# Reading a nanobody's interface with RlpA

The target is RlpA, an endolytic peptidoglycan transglycosylase from Gammaproteobacteria, and the binder is a 125-residue nanobody.

Target sequence: MLKISLRGLLFSIFCASSSFVYAAEEGIASYYSDVFQGKKTASGSVYDRNKLTGAHKKIPFGTKVKITDLKNNKSVIVTITDRGPYSKKRIVDLSYAAAKEIDLIKAGISKVKLEIIE

Starting nanobody: QVQLVESGGGSVQAGGSLRLSCAASGSTDSIDAMGWFRQAPGKEREGVAALYISYGYKYYANSVKGRFTVSLDNAKNTVYLQMNSLKPEDTALYYCAAAKFARGPWNSDYDVDYWGQGTQVTVSA

The predicted pose of the binder on its target:
Amino acid sequence: MLKISLRGLLFSIFCASSSFVYAAEEGIASYYSDVFQGKKTASGSVYDRNKLTGAHKKIPFGTKVKITDLKNNKSVIVTITDRGPYSKKRIVDLSYAAAKEIDLIKAGISKVKLEIIE
Amino acid sequence: QVQLVESGGGSVQAGGSLRLSCAASGSTDSIDAMGWFRQAPGKEREGVAALYISYGYKYYANSVKGRFTVSLDNAKNTVYLQMNSLKPEDTALYYCAAAKFARGPWNSDYDVDYWGQGTQVTVSA
């Protein structure tokens, strides 16, 4: 019976992958201007200010990342759907809703830690 | 290298109009947004209006919506700010600004790569 070997391999792969510790990326976060509402992103999805999304220059589309504001320790999980920012200091642009969850709206920018979750 | 030169500042009475111009020269193909900031004496510099060039979208601060219009002449690499119904509160030094990769709200100057020297606008009561 061949069923046991395939399921054993899948469980071993999951155990190995659960030991991933992603290097934290630190940098500046900002958020999308409302002028982009309803416009197509680099992934082909439509930017919606009410969804929890972000832009990153390299992280694959669909990847979930945790963004922690280093000033207030609030965090939000976003899905990467867009490219950029292509700034030396800025590492992520958040949707309005994501920025609101970490109190970024008033300041416009903040220093954050970015951690890949999946 | 990009250089920005503002012109069109001056003094007017409340209710009047002015048109600011900002000519961009140099390596302008890399500019993704152009617009205007202003700074009144003793206040923080604030975003006024901008054009996100590759997208064609315009930003206006709430304090200027309906009174100010930003536009671009691509052939001349010149952004304009038409300022109508001017108020004493609009008195400030107006800076042209340009950014290579701008997506954020124009109320923050964090992404600004190039600044003009500024042109004074004075609105008398």

Numbering runs sequentially along each chain, without an antibody scheme. Every structure and binding change here comes from computation rather than measurement.

The nanobody starts with two loops on the target. In CDR2, Tyr52, Tyr55 and Tyr57 gather around the target's helical Val35 and Phe36. In CDR3, Phe101, Pro105 and Tyr110 meet the target's Tyr86, Tyr31 and Ile109, respectively. Binder Arg103 forms salt bridges with target Asp82 and Asp93, and binder Asp111 forms one with target Arg90.

Each variant is compared with the reference, the best design so far.

## The middle of CDR3

Problem: Is mutating phenylalanine 101 to aspartate predicted to hurt or help binding?

Solution: It helps, and this variant becomes the reference. Phe101 lay against the target's Tyr86, whereas Asp101 sits against Pro85. Binder Tyr110 and Asp111 lose their target contacts, so these changes alone do not explain the gain.

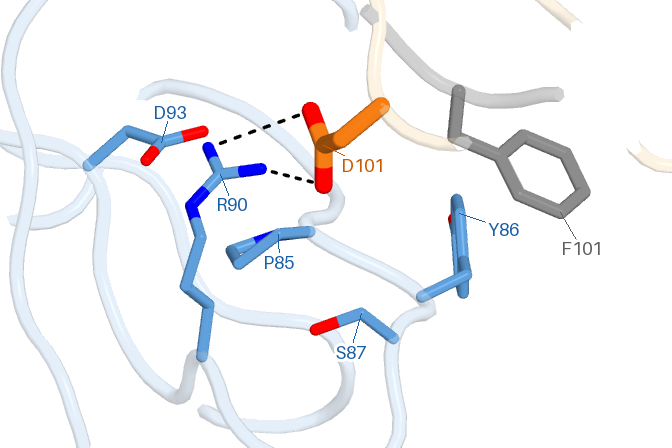
Phenylalanine 101 (gray) to aspartate (orange), with target residues including Pro85, Tyr86 and Arg90 in blue. These views use one predicted model apiece and draw its polar contacts as dashes; the discussion ignores those that don't recur across predictions.

Problem: What is the expected impact of arginine 103 to phenylalanine?

Solution: Strongly negative, most likely. Arg103 nestles against the target's Tyr32 and Phe36, hydrogen-bonds to the backbone of Ser33 and Arg83, and pairs with Asp93. With phenylalanine, the model cannot place the nanobody reliably, plausibly because the ring offers neither charge nor hydrogen-bond donors.

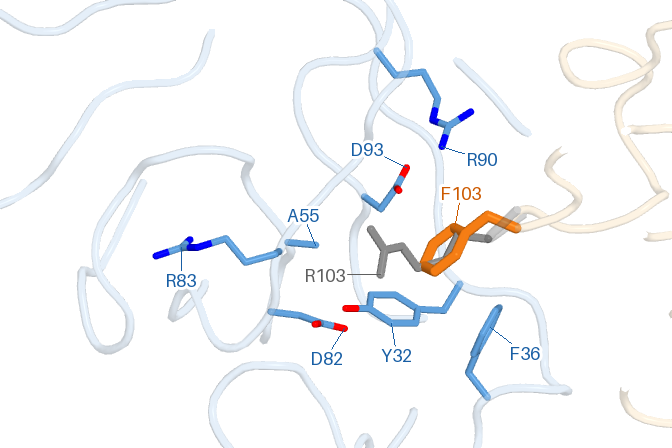
Arginine 103 to phenylalanine, with target Tyr32, Phe36, Asp82 and Asp93.

## CDR2 and the far side of CDR3

Problem: Will tyrosine 52 to tryptophan, with glycine 104 to leucine, strengthen predicted engagement?

Solution: No, it weakens. Trp52 keeps the target's Val35 but loses Phe36, and binder Tyr59 also slips off Val35. Leu104 reaches the target's Ser30 and Arg90, and binder Tyr110 and Asp111 regain their contacts. The losses on the helix may outweigh these gains, though neither mutation is tested alone.

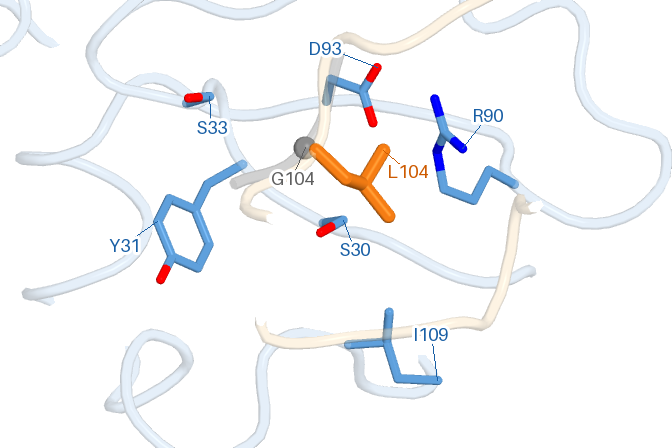
Glycine 104 to leucine, with target Ser30, Tyr31, Ser33 and Arg90.

Problem: Is the tyrosine 110 to tryptophan variant a stronger or weaker predicted binder than the reference?

Solution: Stronger, so it takes over. Tyr110 had no lasting hold on the target, but Trp110 covers its Ser30, Gly108 and Ile109. The larger ring probably spans a gap that tyrosine leaves open. Binder Asp111 also recovers its salt bridge.

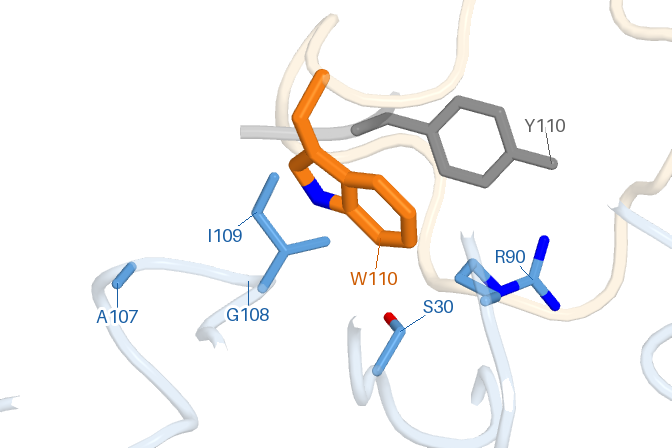
Tyrosine 110 to tryptophan, with target Ser30, Gly108 and Ile109.

Problem: Is tyrosine 55 to phenylalanine, plus tyrosine 59 to arginine, likely to strengthen binding?

Solution: No, the prediction is much weaker. Phe55 still meets the target's Phe36, but Arg59 only grazes Ser33 and Val35, where Tyr59 rested against the valine. Binder Asp101 and Pro105 also lose contact with target Ser87 and Ser33, respectively. A charge may be unwelcome beside the nonpolar valine, but the pair cannot be separated.

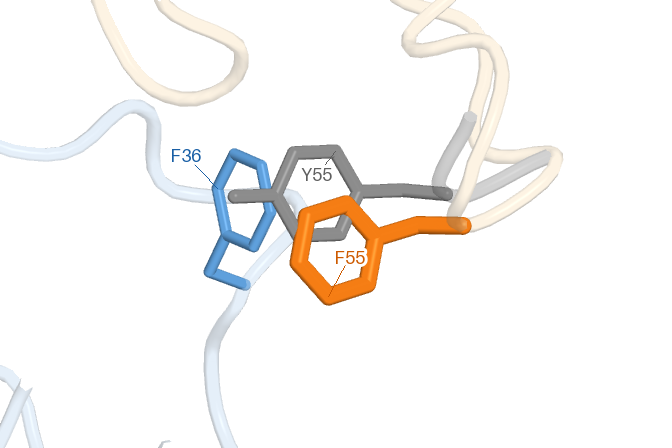
Tyrosine 55 to phenylalanine, with target Phe36.

## CDR3 and the target's loops

Problem: Might arginine 103 to tyrosine, proline 105 to threonine and tryptophan 110 to lysine together be expected to bind more poorly?

Solution: Yes, far more poorly. No convincing binding arrangement emerges. The variant replaces the arginine's salt bridges, the proline's fit against target Tyr31 and Ser33, and the tryptophan's broad face all at once, so blame cannot be divided.

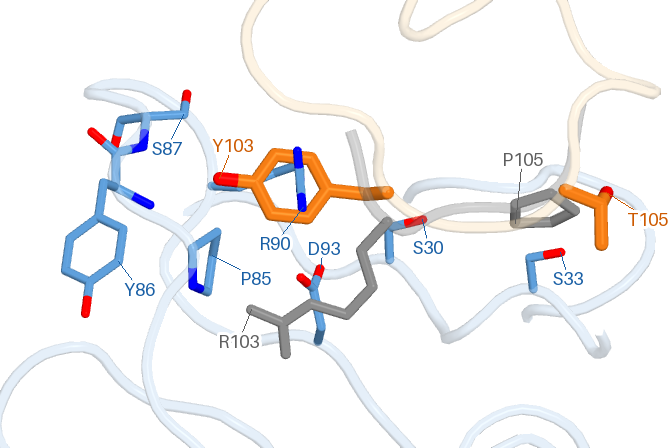
Arginine 103 to tyrosine and proline 105 to threonine, overlaid on the earlier design's pose, with target Ser33, Arg90 and Asp93.

Problem: Does aspartate 101 to methionine hurt or help modelled binding?

Solution: It hurts badly. In the current reference, Asp101 hydrogen-bonds to the backbone of the target's Tyr86 and Ser87 and forms a salt bridge with Arg90. Methionine's side chain cannot replace these bonds, which may be why the model finds no dependable placement.

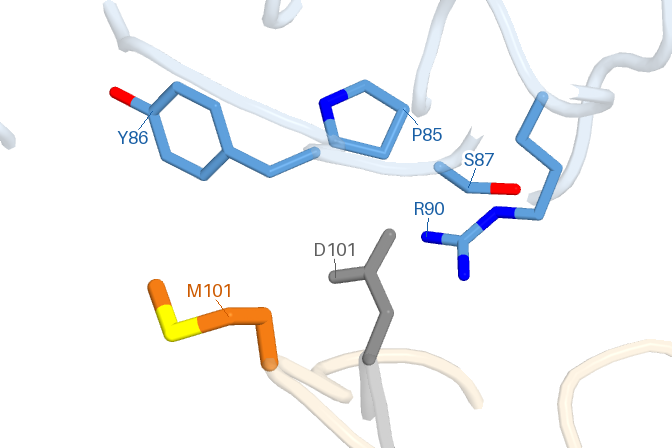
Aspartate 101 to methionine, with target Pro85, Tyr86, Ser87 and Arg90.

Problem: How would you describe the predicted impact of arginine 103 to tryptophan?

Solution: Very negative. The complex again becomes uncertain. Tryptophan has a hydrogen-bond donor, but it is bulky and neutral, and so presumably a poor partner for the target's Asp82 and Asp93.

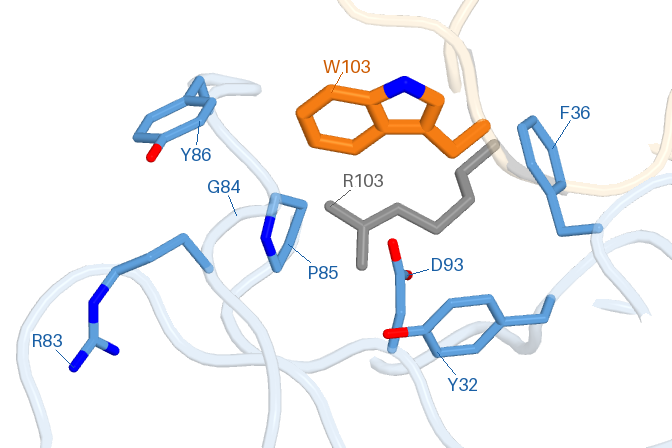
Arginine 103 to tryptophan, with target Tyr32, Phe36, Arg83 and Asp93.

## The helix patch and the CDR3 contacts

Problem: Will tyrosine 57 to glutamine, with aspartate 111 to leucine, let the nanobody engage more strongly in the model?

Solution: Yes, and both mutations carry forward. Gln57 stays against the target's Val35 and Lys39 but gives up Phe36. Leu111 loses the salt bridge to target Arg90 and finds no regular partner. The contacts do not explain the improvement, but both lost interactions appear dispensable.

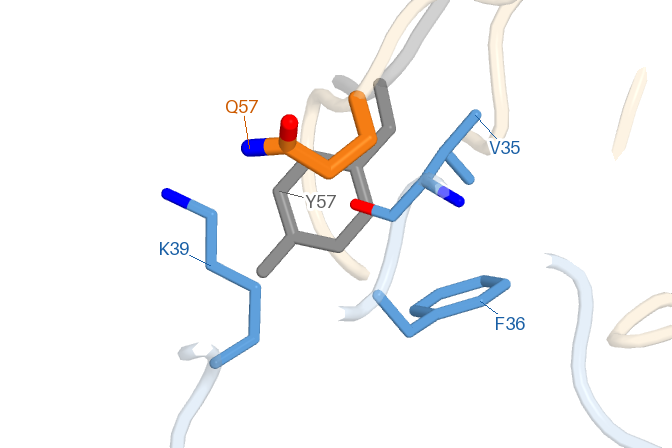
Tyrosine 57 to glutamine, with target Val35, Phe36 and Lys39.

Problem: Is the variant with lysine 100 to threonine and arginine 103 to valine predicted to be stronger or weaker?

Solution: Weaker. Neither residue at 100 holds onto the target. Val103 preserves the backbone bond to target Ser33 and touches Phe36 and Asp93, but the salt bridges and the bonds to Tyr32 and Arg83 vanish. That loss is the likelier cause.

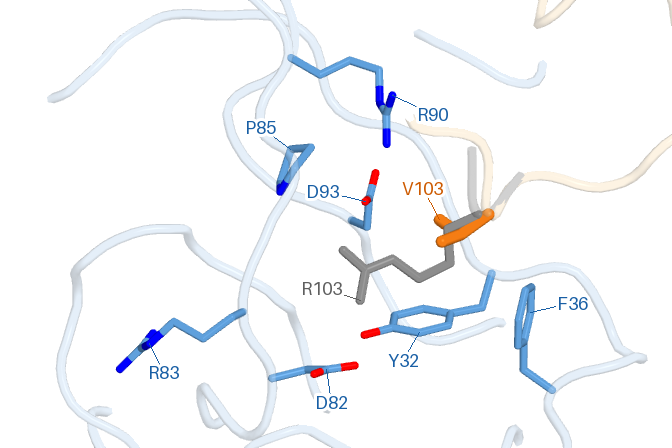
Arginine 103 to valine, with target Tyr32, Phe36, Asp82 and Asp93.

Problem: Are tyrosine 55 to histidine, tyrosine 59 to phenylalanine and glycine 104 to serine together likely to strengthen binding?

Solution: Yes, likely, and all three join the reference. His55 maintains contact with the target's Phe36, while Phe59 only brushes Val35. Where glycine skimmed the surface, Ser104 hydrogen-bonds to target Ser30. That bond is a plausible contributor, though its effect is not isolated.

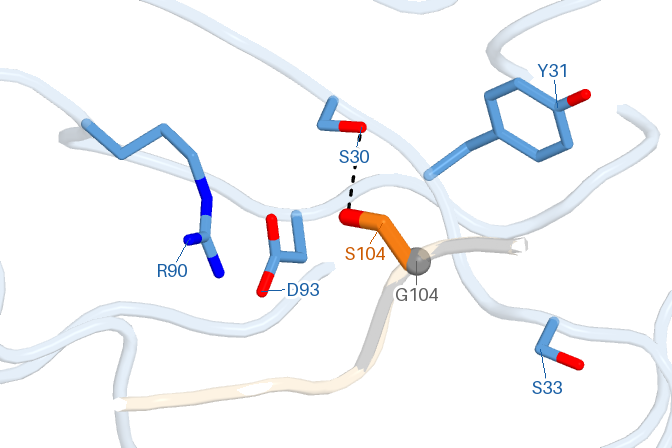
Glycine 104 to serine, with target Ser30, Tyr31 and Ser33.

## Around the target's Phe36 and Arg90

Problem: Might arginine 103 to asparagine, with serine 104 to tyrosine, be expected to bind more poorly?

Solution: Yes, much poorer binding is expected. Asn103 hydrogen-bonds to the target's Arg90 and Asp93 but loses the salt bridge and the bond to Arg83. Tyr104 leans on Arg90 and forfeits the Ser30 bond. The new contacts seem to be poor substitutes.

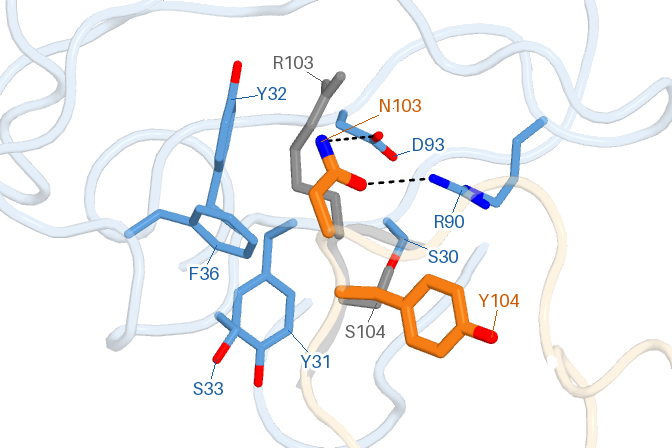
Arginine 103 to asparagine and serine 104 to tyrosine, with target Ser30, Arg90 and Asp93.

Problem: Does tyrosine 52 to leucine, plus arginine 103 to lysine, hurt or help predicted binding?

Solution: It hurts greatly, leaving the docking unresolved. Lysine keeps the charge but lacks arginine's flat, multi-donor tip, while leucine removes a ring from the target's Val35 and Phe36. Either could be responsible.

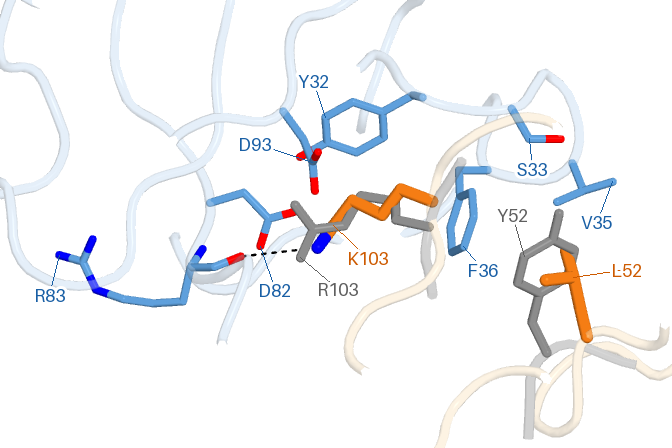
Arginine 103 to lysine and tyrosine 52 to leucine, with target Val35, Phe36 and Asp93.

Problem: What impact is expected from aspartate 101 to leucine with tryptophan 110 to phenylalanine?

Solution: A large negative one. Leu101 touches the target's Arg90 but loses the hydrogen bonds to Tyr86 and Ser87. Phe110 retains only Ile109 of the tryptophan's target partners. Both losses probably matter.

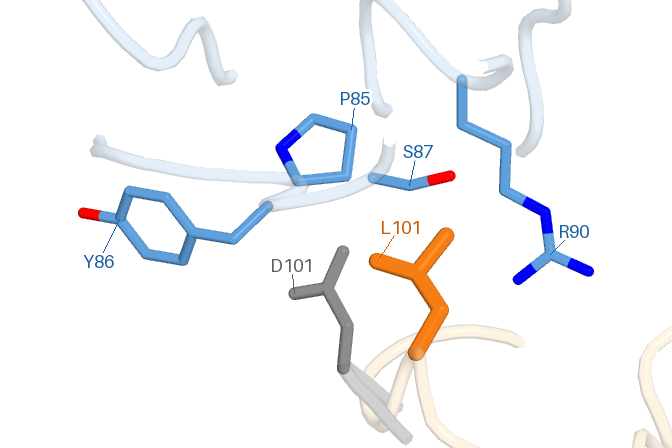
Aspartate 101 to leucine, with target Pro85, Tyr86, Ser87 and Arg90.

Problem: Will tyrosine 52 to valine, arginine 103 to tyrosine and proline 105 to glutamine give stronger predicted engagement?

Solution: No, far weaker, with no trustworthy pose. The original residues gripped the target's helix, its Asp93 and its Tyr31 to Ser33 stretch, respectively. Earlier aromatic substitutions at 103 suggest that this mutation could suffice, so we learn little about the other two.

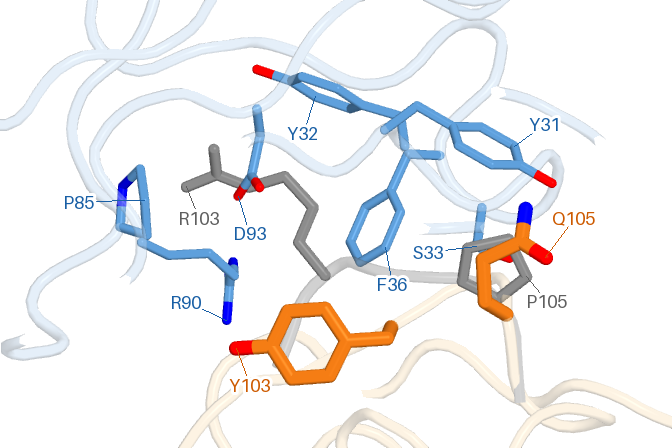
Arginine 103 to tyrosine and proline 105 to glutamine, overlaid on the earlier design's pose, with target Tyr31, Tyr32, Ser33 and Asp93.

## What this target wants

The best design carries His55, Gln57, Phe59, Asp101, Ser104, Trp110 and Leu111. It is predicted to bind far better than the start, with a confidently modelled interface.

Final nanobody: QVQLVESGGGSVQAGGSLRLSCAASGSTDSIDAMGWFRQAPGKEREGVAALYISHGQKFYANSVKGRFTVSLDNAKNTVYLQMNSLKPEDTALYYCAAAKDARSPWNSDWLVDYWGQGTQVTVSA

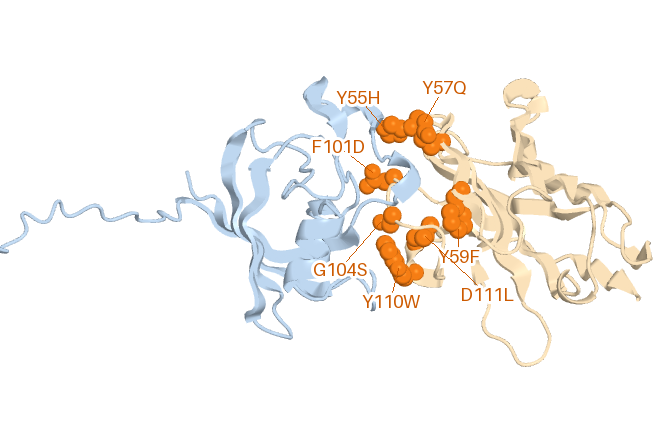
The final complex, with the target pale blue, the nanobody pale orange and side chains that differ from the start as orange spheres.

Above all, the predictions favor arginine at binder position 103, pairing with the target's Asp93 beside Tyr32 and Phe36. They also favor aspartate at 101 to bond with the target's Tyr86 and Ser87 backbone, and tryptophan at 110 to cover its Ser30, Gly108 and Ile109.

With less certainty, since these were only changed in combination, they favor a small polar serine at 104, proline at 105, and Tyr52 against the target's helix. Binder positions 55 and 57 accept polar residues, and the salt bridge from 111 appears optional.

The clearest things to avoid are aromatics at 103 and nonpolar side chains at 101. Variants with bulky residues at 104 or arginine at 59 also fare poorly in the model, though always alongside another mutation.